User: The target is a peptidase A2 domain-containing protein from the TACK group.

Target sequence: MRVLMGFVKVRAGIFNPAAPERTVEVDGIVDTGAIYTVIRRDILEGLGIKPSRRRRFKAFGGYVERDVGDAGLILMGERRVVPVIFGETEDTMVIGVTALEIFGLEVDPVRGTLKEAELLLL

Starting minibinder: QIHTFSFEEVVSNPSLLLIVVRHYMYRLAEKEKFTEEDREKIREYLEELLEGSEGNEKSRALAKRLLYEHENDPEFYRKFAKVFNIFQ

Predicted structure:
């Protein structure tokens, strides 16, 4: 039996907030089960983005340490700075929940797109 | 736009394999009631991944470990669905 799982795929722009004129476009998937966006280290470093700290994450098979920092992200024509994990070379590019929240977006599972989220002020 | 990864894409990319399996388990963990049928569907999927990951040793190792954990811990699907959501 084969299971087919669909993901919202997005084309995102990456930029360094300190030098925002240069952008790199990447394809990634939206993963609402991930807190942080994962962008490959070589892309981030190529833009001159430096990690701000190293953190420990619970992963399959134990804990891993990863560098974290902040990157400019372009989604749906909007530009925001989001926290990112510096991914290893073979890591899949993932747009996480914190990025969606910063952009005020949520997944529309029926249409397979991102849509403006209803925000609550409590 | 919704993108469905082919079986070949999943088994050839260890990082993607973990994401897809976690996503599948997450979808089942959201259900009001997780059934033995759901548990069997997960097992069958993991067995397919193990069988189909020929030529990618990292993918085979992951599929084998996921299947082991699923079979030996009835709550693994719920725990794994949460792995990347938690700082520790």
């Amino acid at each position: 039996m084969r299971v087919l799982m669909g993901f919202v795929k997005v084309r995102a722009g990456i930029f360094n907030p300190a030098a925002p004129e240069r952008t790199v476009e990447v394809d990634g998937i939206v993963d609402t089960g991930a807190i942080y966006t994962v962008i490959r280290r070589d892309i981030l470093e190529g833009l001159g983005i430096k990690p701000s700290r190293r953190r420990r994450f619970k992963a399959f098979g134990g804990y891993v340490e990863r560098d974290v920092g902040d990157a400019g992200l372009i989604l749906m024509g909007e530009r925001r700075v989001v926290p990112v994990i510096f991914g290893e070379t073979e890591d899949t590019m993932v747009i996480g929940v914190t990025a969606l929240e910063i952009f005020g977006l949520e997944v529309d599972p029926v249409r397979g797109t991102l849509k403006e989220a209803e925000l609550l002020l409590l | 736009q919704i993108h469905t990864f082919s079986f070949e894409e999943v088994v050839s990319n260890p990082s993607l394999l973990l994401i897809v399996v976690r996503h599948y388990m997450y979808r089942l963990a959201e259900k009001e009631k997780f059934t033995e049928e759901d548990r069997e569907k997960i097992r069958e999927y993991l067995e397919e991944l193990l069988e189909g990951s020929e030529g990618n040793e990292k993918s085979r190792a992951l599929a084998k470990r996921l299947l082991y954990e699923h079979e030996n811990d009835p709550e693994f699907y719920r725990k794994f669905a949460k792995v990347f959501n938690i700082f520790q």

Reply: All structures and binding effects here are computed predictions rather than measurements.

User: What happens in the first round, with binder Gln1 to Asp and Ile19 to Val?

Reply: Computed binding holds steady, so the starting design remains the template, the best design so far. Position 1 hydrogen-bonds to target Lys9 and Gly112 through its backbone, which Asp does too. In helix 2, the shorter Val19 keeps target Thr92 but loses Phe7 and Ile29. New contacts elsewhere with target Gly33 and Phe60 may compensate.

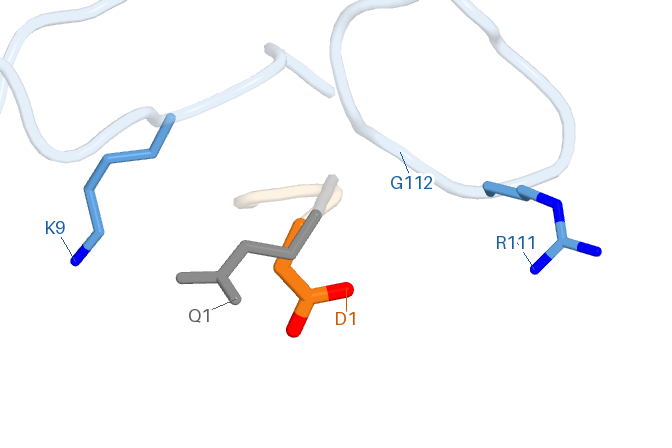
Gln1 to Asp beside target Lys9, Arg111 and Gly112, with the old side chain gray, the new one orange and target residues blue. Only one of the repeated predictions is pictured each time, with dashes for its possible hydrogen bonds; the text goes by what most predictions agree on, which may be fewer bonds.

User: What about Leu66 to Tyr, in helix 4?

Reply: This substitution is predicted to impair binding. Leu66 is one of several binder residues surrounding target Phe60, and a larger, more polar ring may not fit there. The variant has no reliable modelled pose to confirm that.

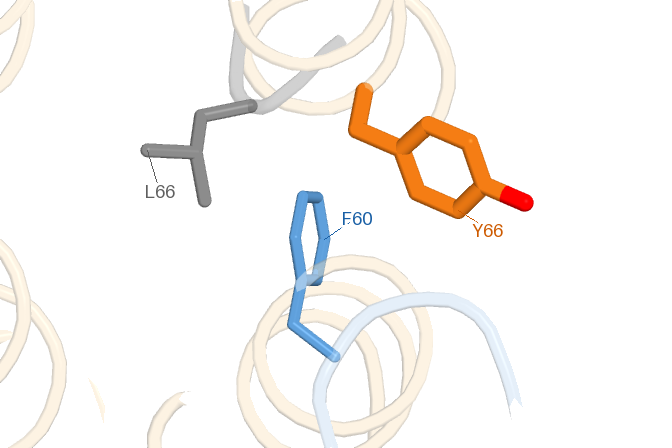
Leu66 to Tyr, overlaid on the template's pose near target Phe60.

User: And Leu16 to Ala with Phe80 to Met?

Reply: Predicted binding is essentially unchanged. In helix 2, Ala16 loses a backbone hydrogen bond to target Thr92, while Met80 in helix 5 still rests against target Phe60. A flexible hydrophobic chain seems able to stand in for the ring. Neither substitution is kept.

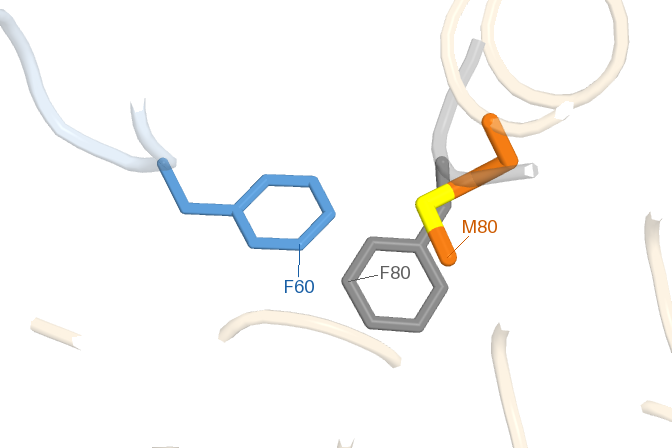
Phe80 to Met beside target Phe60.

User: How do Ser15 to Thr and Gln88 to Glu fare?

Reply: Computed binding goes down. Ser15, in helix 2, touches target Asp91 and hydrogen-bonds to Thr92, whereas the binder's terminal Gln88 has no stable contact. Threonine's extra methyl might disturb those bonds, but the variant's placement is uncertain and either substitution could be responsible.

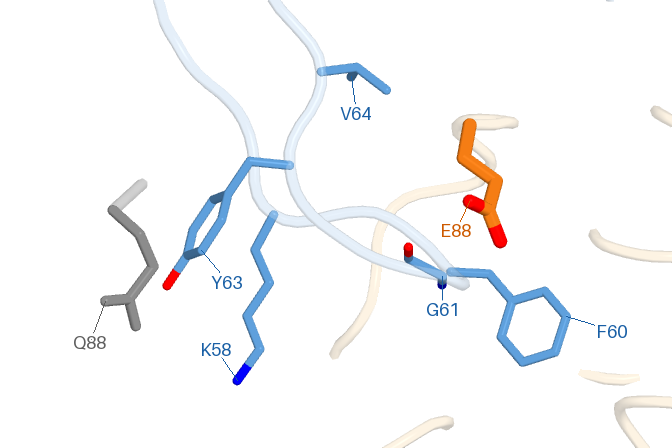
Gln88 to Glu, overlaid on the template's pose near target Lys58, Phe60 and Val64.

User: What do Ile19 to Leu and His23 to Trp do?

Reply: They leave computed binding about level, and the template stays. Leu19 retains target Phe7 but gives up Ile29 and Thr92. One helical turn along, Trp23 keeps target Met5 and Phe7, reaches Thr32 and hydrogen-bonds to Asp31. The gains and losses may cancel.

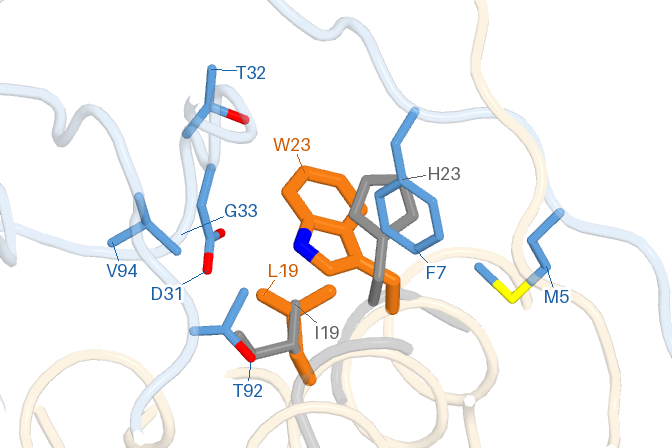
His23 to Trp and Ile19 to Leu among target Met5, Phe7, Asp31 and Thr92.

User: What about Ser15 to Ala with Phe87 to Gly?

Reply: The pair is predicted to impair binding. No dependable pose emerges, but alanine lacks the hydroxyl that serine can offer target Thr92. Both replacements of Ser15 accompany a decline, suggesting that serine matters, though neither is tested alone. Binder Phe87 has no consistent contact in this template, yet glycine could loosen its loop.

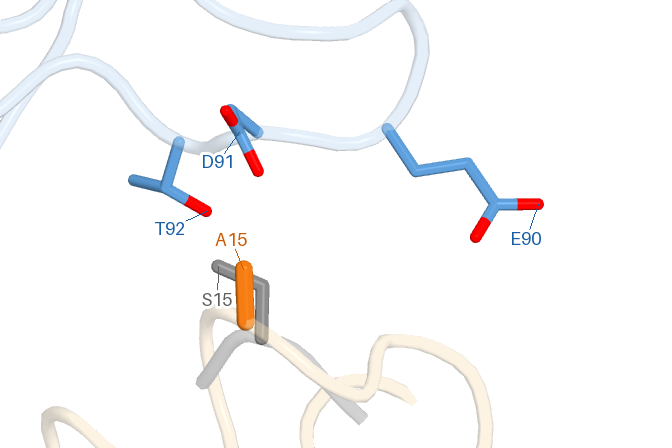
Ser15 to Ala beside target Glu90, Asp91 and Thr92.

User: And His3 to Val with Asn85 to Ile, in the terminal loops?

Reply: There is little predicted change, and neither is adopted. Val3 preserves the backbone hydrogen bond to target Phe7 and the contact with Lys9, so histidine's ring appears dispensable. Asn85 only grazes target Gly33 and Ala34, leaving little to lose when Ile85 finds no lasting partner.

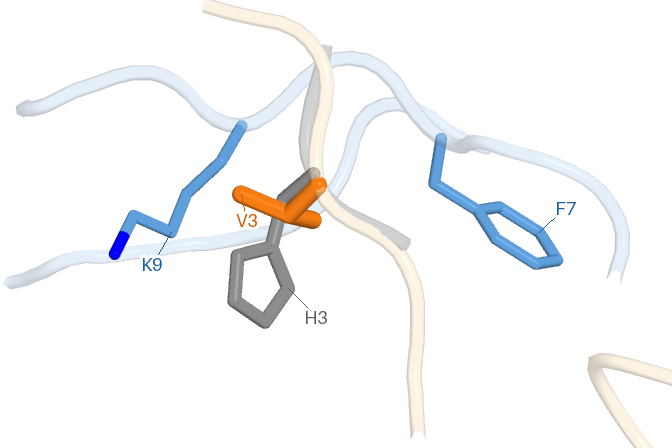
His3 to Val beside target Phe7 and Lys9.

User: What comes of Ile2 to Leu and Ile86 to Val?

Reply: Computed binding goes up, and both enter the template. Leu2 keeps target Gly6 and Gly112 and adds Phe7 and Pro109, although its backbone bond to Gly112 goes. Binder Gln1 switches its backbone bonding to target Arg111. Val86 settles against target Val64, where Ile86 merely brushed Lys58. Better hydrophobic fit at either end could explain the gain.

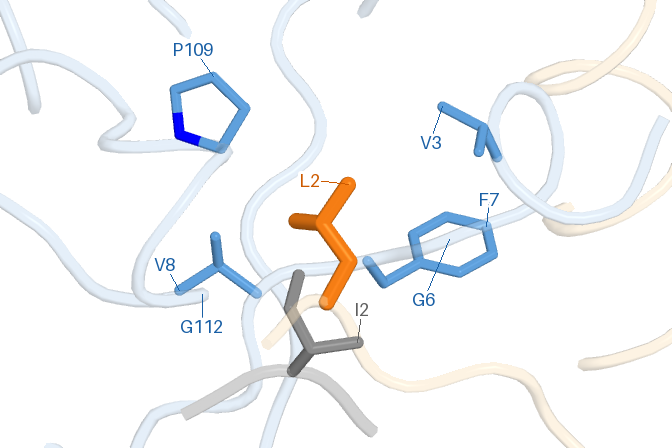
Ile2 to Leu among target Gly6, Phe7, Pro109 and Gly112.

User: How about Leu62 to Ile and Glu69 to Phe, in helix 4?

Reply: Modelled binding stays much the same, as does the template's appeal, so neither is carried forward. Both original residues touch target Phe60. Ile62 loses that contact while Phe69 maintains it, perhaps making up the difference through aromatic packing.

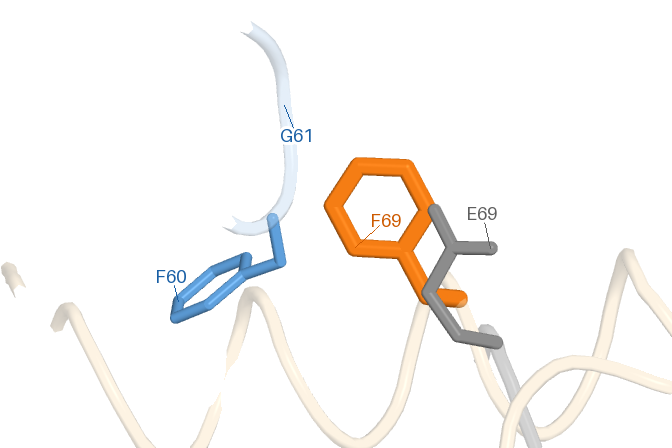
Glu69 to Phe beside target Phe60 and Gly61.

User: And Arg27 to Leu with Lys41 to Glu?

Reply: The predicted effect is neutral, so the template is unchanged. In helix 2, position 27 trades target Leu4 for Val3. In helix 3, Lys41 skims target Met1, while Glu41 meets Arg2 without forming a salt bridge. These contacts with the target's N-terminus seem fairly interchangeable.

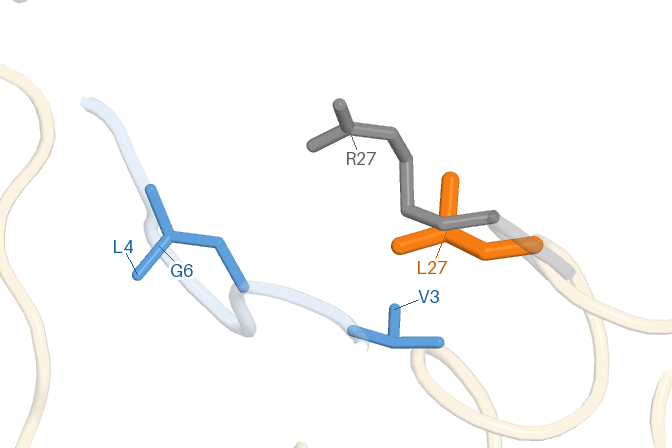
Arg27 to Leu near target Val3, Leu4 and Gly6.

User: What happens with Thr4 to Phe and Val20 to Leu?

Reply: Computed binding goes down sharply. In the template, loop residue Thr4 lightly touches target Arg2, Met5 and Gly6, and Val20 in helix 2 sits against target Phe7. Both replacements are larger, so crowding is plausible, but without a trustworthy pose the cause is unresolved.

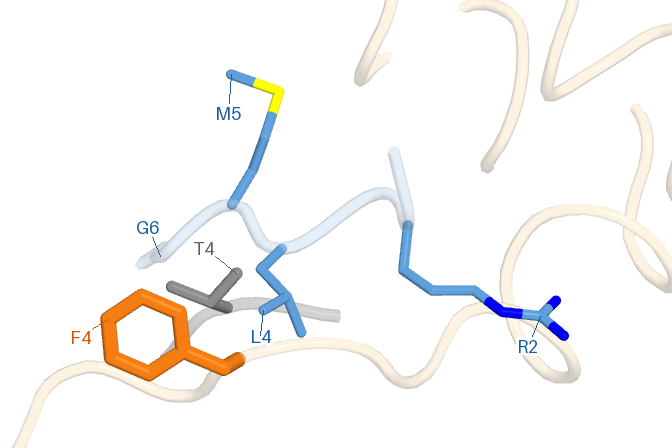
Thr4 to Phe near target Arg2, Leu4, Met5 and Gly6.

User: What about Arg22 to Glu alone?

Reply: It is predicted to impair binding severely. From helix 2, Arg22 forms a salt bridge with target Asp31 and hydrogen-bonds to the backbone of Gly33. Glutamate loses both and puts a negative charge beside Asp31, and the binder shifts. Turning attraction into repulsion is the likely cause.

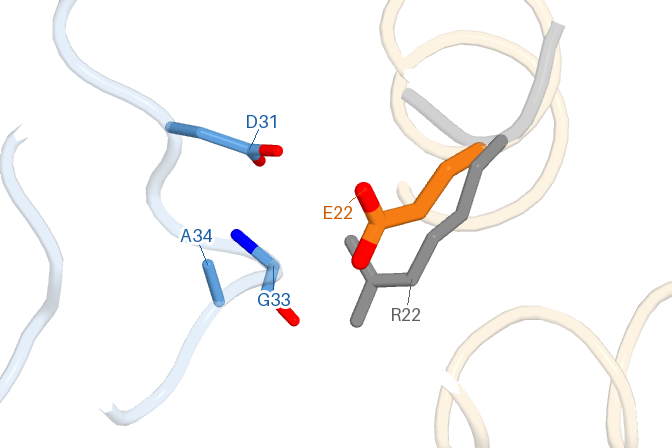
Arg22 to Glu beside target Asp31, Gly33 and Ala34.

User: How do Tyr26 to Lys and Arg27 to Leu fare?

Reply: Together they are predicted to improve binding, and both join the template. These helix 2 positions keep their respective target partners, Gly33 and Leu4, so local contacts do not explain the gain. Elsewhere, binder Ser15 and Leu16 regain hydrogen bonds to target Thr92, which may help. Leu27 also appears in an earlier neutral pair, but that does not isolate the effect of Lys26.

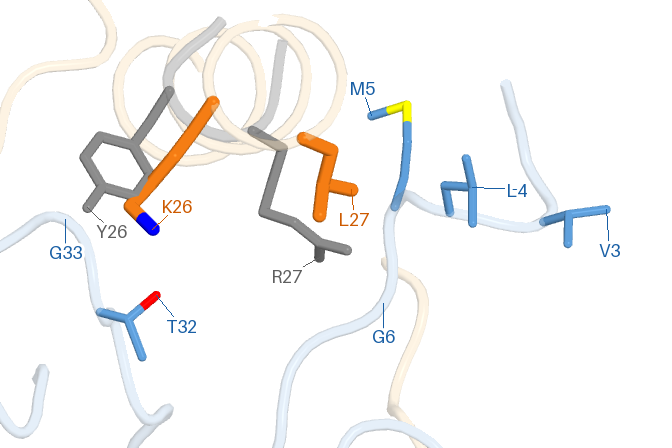
Tyr26 to Lys and Arg27 to Leu near target Leu4, Met5, Thr32 and Gly33.

User: And His23 to Met with Phe87 to Lys?

Reply: Computed binding drops a long way. In this template, loop residue Phe87 nestles among target Phe57, Val64, Arg66, Ile85 and Asp91, with a backbone bond to Phe60. Lys87 abandons that site and only brushes target Arg56. Met23 retains target Met5 and Phe7 but loses histidine's hydrogen bond to the Gly6 backbone. Losing the aromatic anchor looks costly, though both substitutions may contribute.

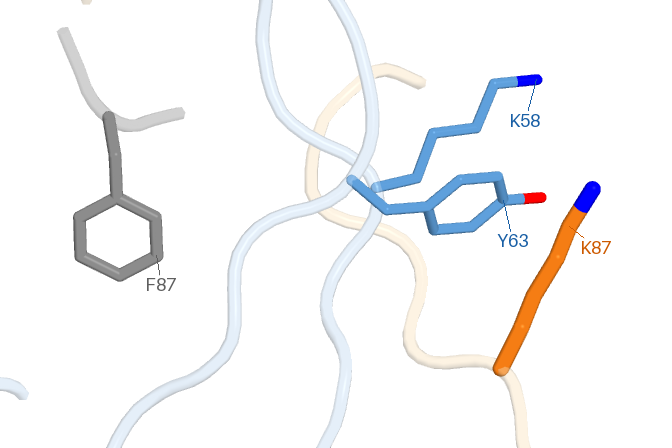
Phe87 to Lys near target Lys58 and Tyr63, with the old binder overlaid on the new pose.

User: What does changing the binder's own Phe7 to Ile do?

Reply: Computed binding rises, and Ile7 is carried forward. Neither side chain at this helix 1 position makes a persistent target contact, so the contacts offer no explanation. An indirect effect on the binder's fold is possible.

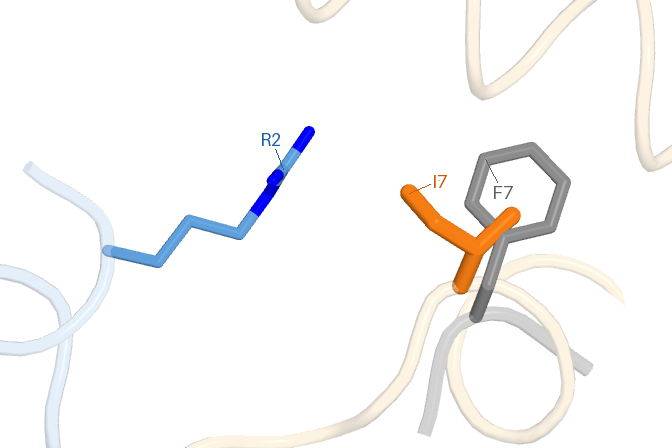
Binder Phe7 to Ile, shown with target Arg2.

User: What about Ile19 to Asn with His23 to Trp?

Reply: A large loss of binding is predicted. The variant cannot be placed reliably, but the template's Ile19 lies against target Phe7 and Thr92, and His23 against Met5 and Phe7. An earlier template tolerates Trp23 alongside Leu19, and also Val19, so suspicion falls on polar asparagine in a hydrophobic spot. However, His23 now also has a bond to target Gly6 to lose.

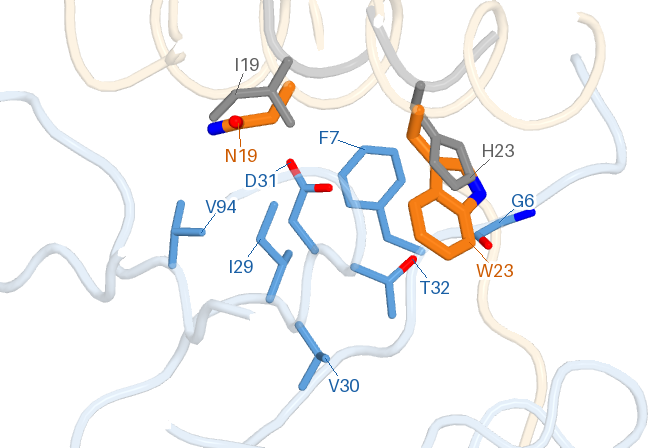
His23 to Trp and Ile19 to Asn near target Gly6, Phe7, Ile29 and Asp31.

User: And Arg22 to Trp with Lys26 to Ser?

Reply: Computed binding goes down steeply. Trp22 touches target Asp31 and Gly33 but supplies neither the salt bridge nor the hydrogen bond, and the short Ser26 no longer holds Gly33. Taken with the glutamate round, this suggests that position 22 needs its positive charge, although Ser26 may share the blame.

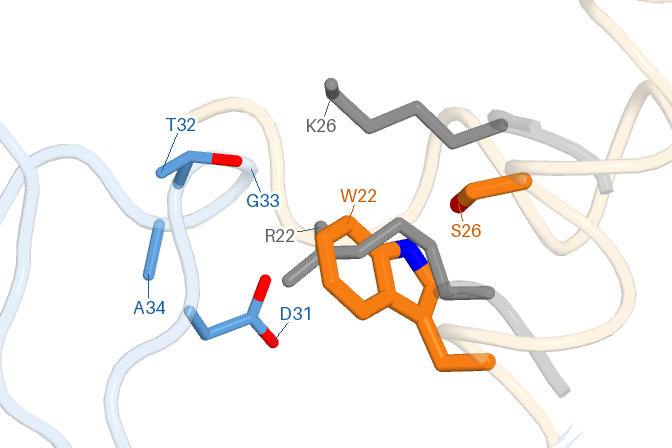
Arg22 to Trp and Lys26 to Ser beside target Asp31, Thr32, Gly33 and Ala34.

User: What comes of Leu2 to Arg and Phe5 to Leu?

Reply: They are predicted to impair binding greatly. Leu2 lies against target Gly6, Phe7, Val8 and Gly112, whereas arginine keeps only Gly112, adding a backbone bond there. In the same binder loop, Leu5 holds target Phe7 but loses Ile29. Thinner hydrophobic packing at either position probably accounts for the decline.

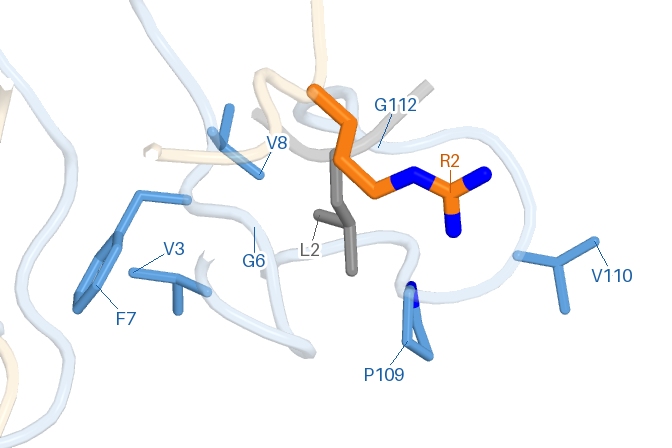
Leu2 to Arg among target Gly6, Phe7, Val8 and Gly112.

User: How about Leu2 to Lys with Val20 to Phe?

Reply: Computed binding falls markedly. Lys2 keeps target Gly6 and Gly112 but, like arginine, loses Phe7 and Val8. Phe20 adds target Met5 to its Phe7 contact, while binder His23 loses its bond to target Gly6. Charge at position 2 and bulk at position 20 each recur in large declines, so either could be at fault.

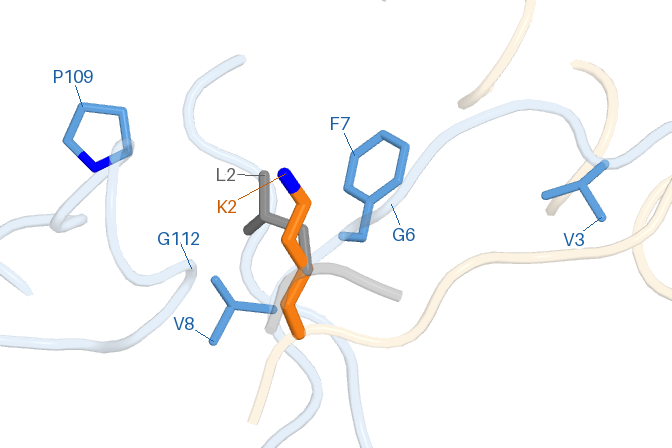
Leu2 to Lys among target Gly6, Phe7, Val8 and Gly112.

User: Which design ranks best, and what does this target want from a binder?

Reply: The highest-ranked design is: QLHTFSIEEVVSNPSLLLIVVRHYMKLLAEKEKFTEEDREKIREYLEELLEGSEGNEKSRALAKRLLYEHENDPEFYRKFAKVFNVFQ

It carries Ile2 to Leu, Phe7 to Ile, Tyr26 to Lys, Arg27 to Leu and Ile86 to Val, and its predicted binding is far better than the starting design's.

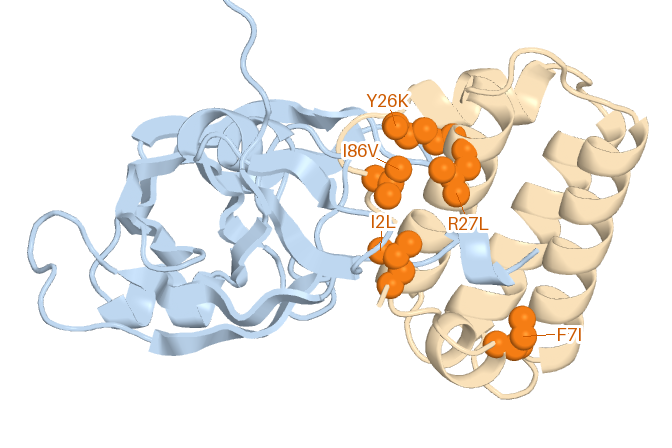
The final complex, with the target pale blue, the binder pale orange and side chains that differ from the start as orange spheres.

The predictions most clearly favor arginine at binder position 22, paired with target Asp31. Around target Phe7, they favor hydrophobic binder residues: Leu2, Phe5, an aliphatic side chain at 19 and a compact Val20. Target Phe60 is best surrounded by largely nonpolar groups, including binder Leu18, Leu66, Phe76 and Phe80, while the binder's aromatic Phe87 fills the site by target Phe57, Val64 and Ile85. Binder Ser15 and His23 add hydrogen bonds to target Thr92 and Gly6, respectively. Binder positions 1 and 3, which bond through their backbones, appear more forgiving.

The predictions disfavor a negative charge at 22 and tyrosine at 66. With less certainty, because the substitutions come in pairs, they also argue against tryptophan at 22, positive charge at 2 or 87, a polar residue at 19, extra bulk at 4 or 20, and replacing Ser15.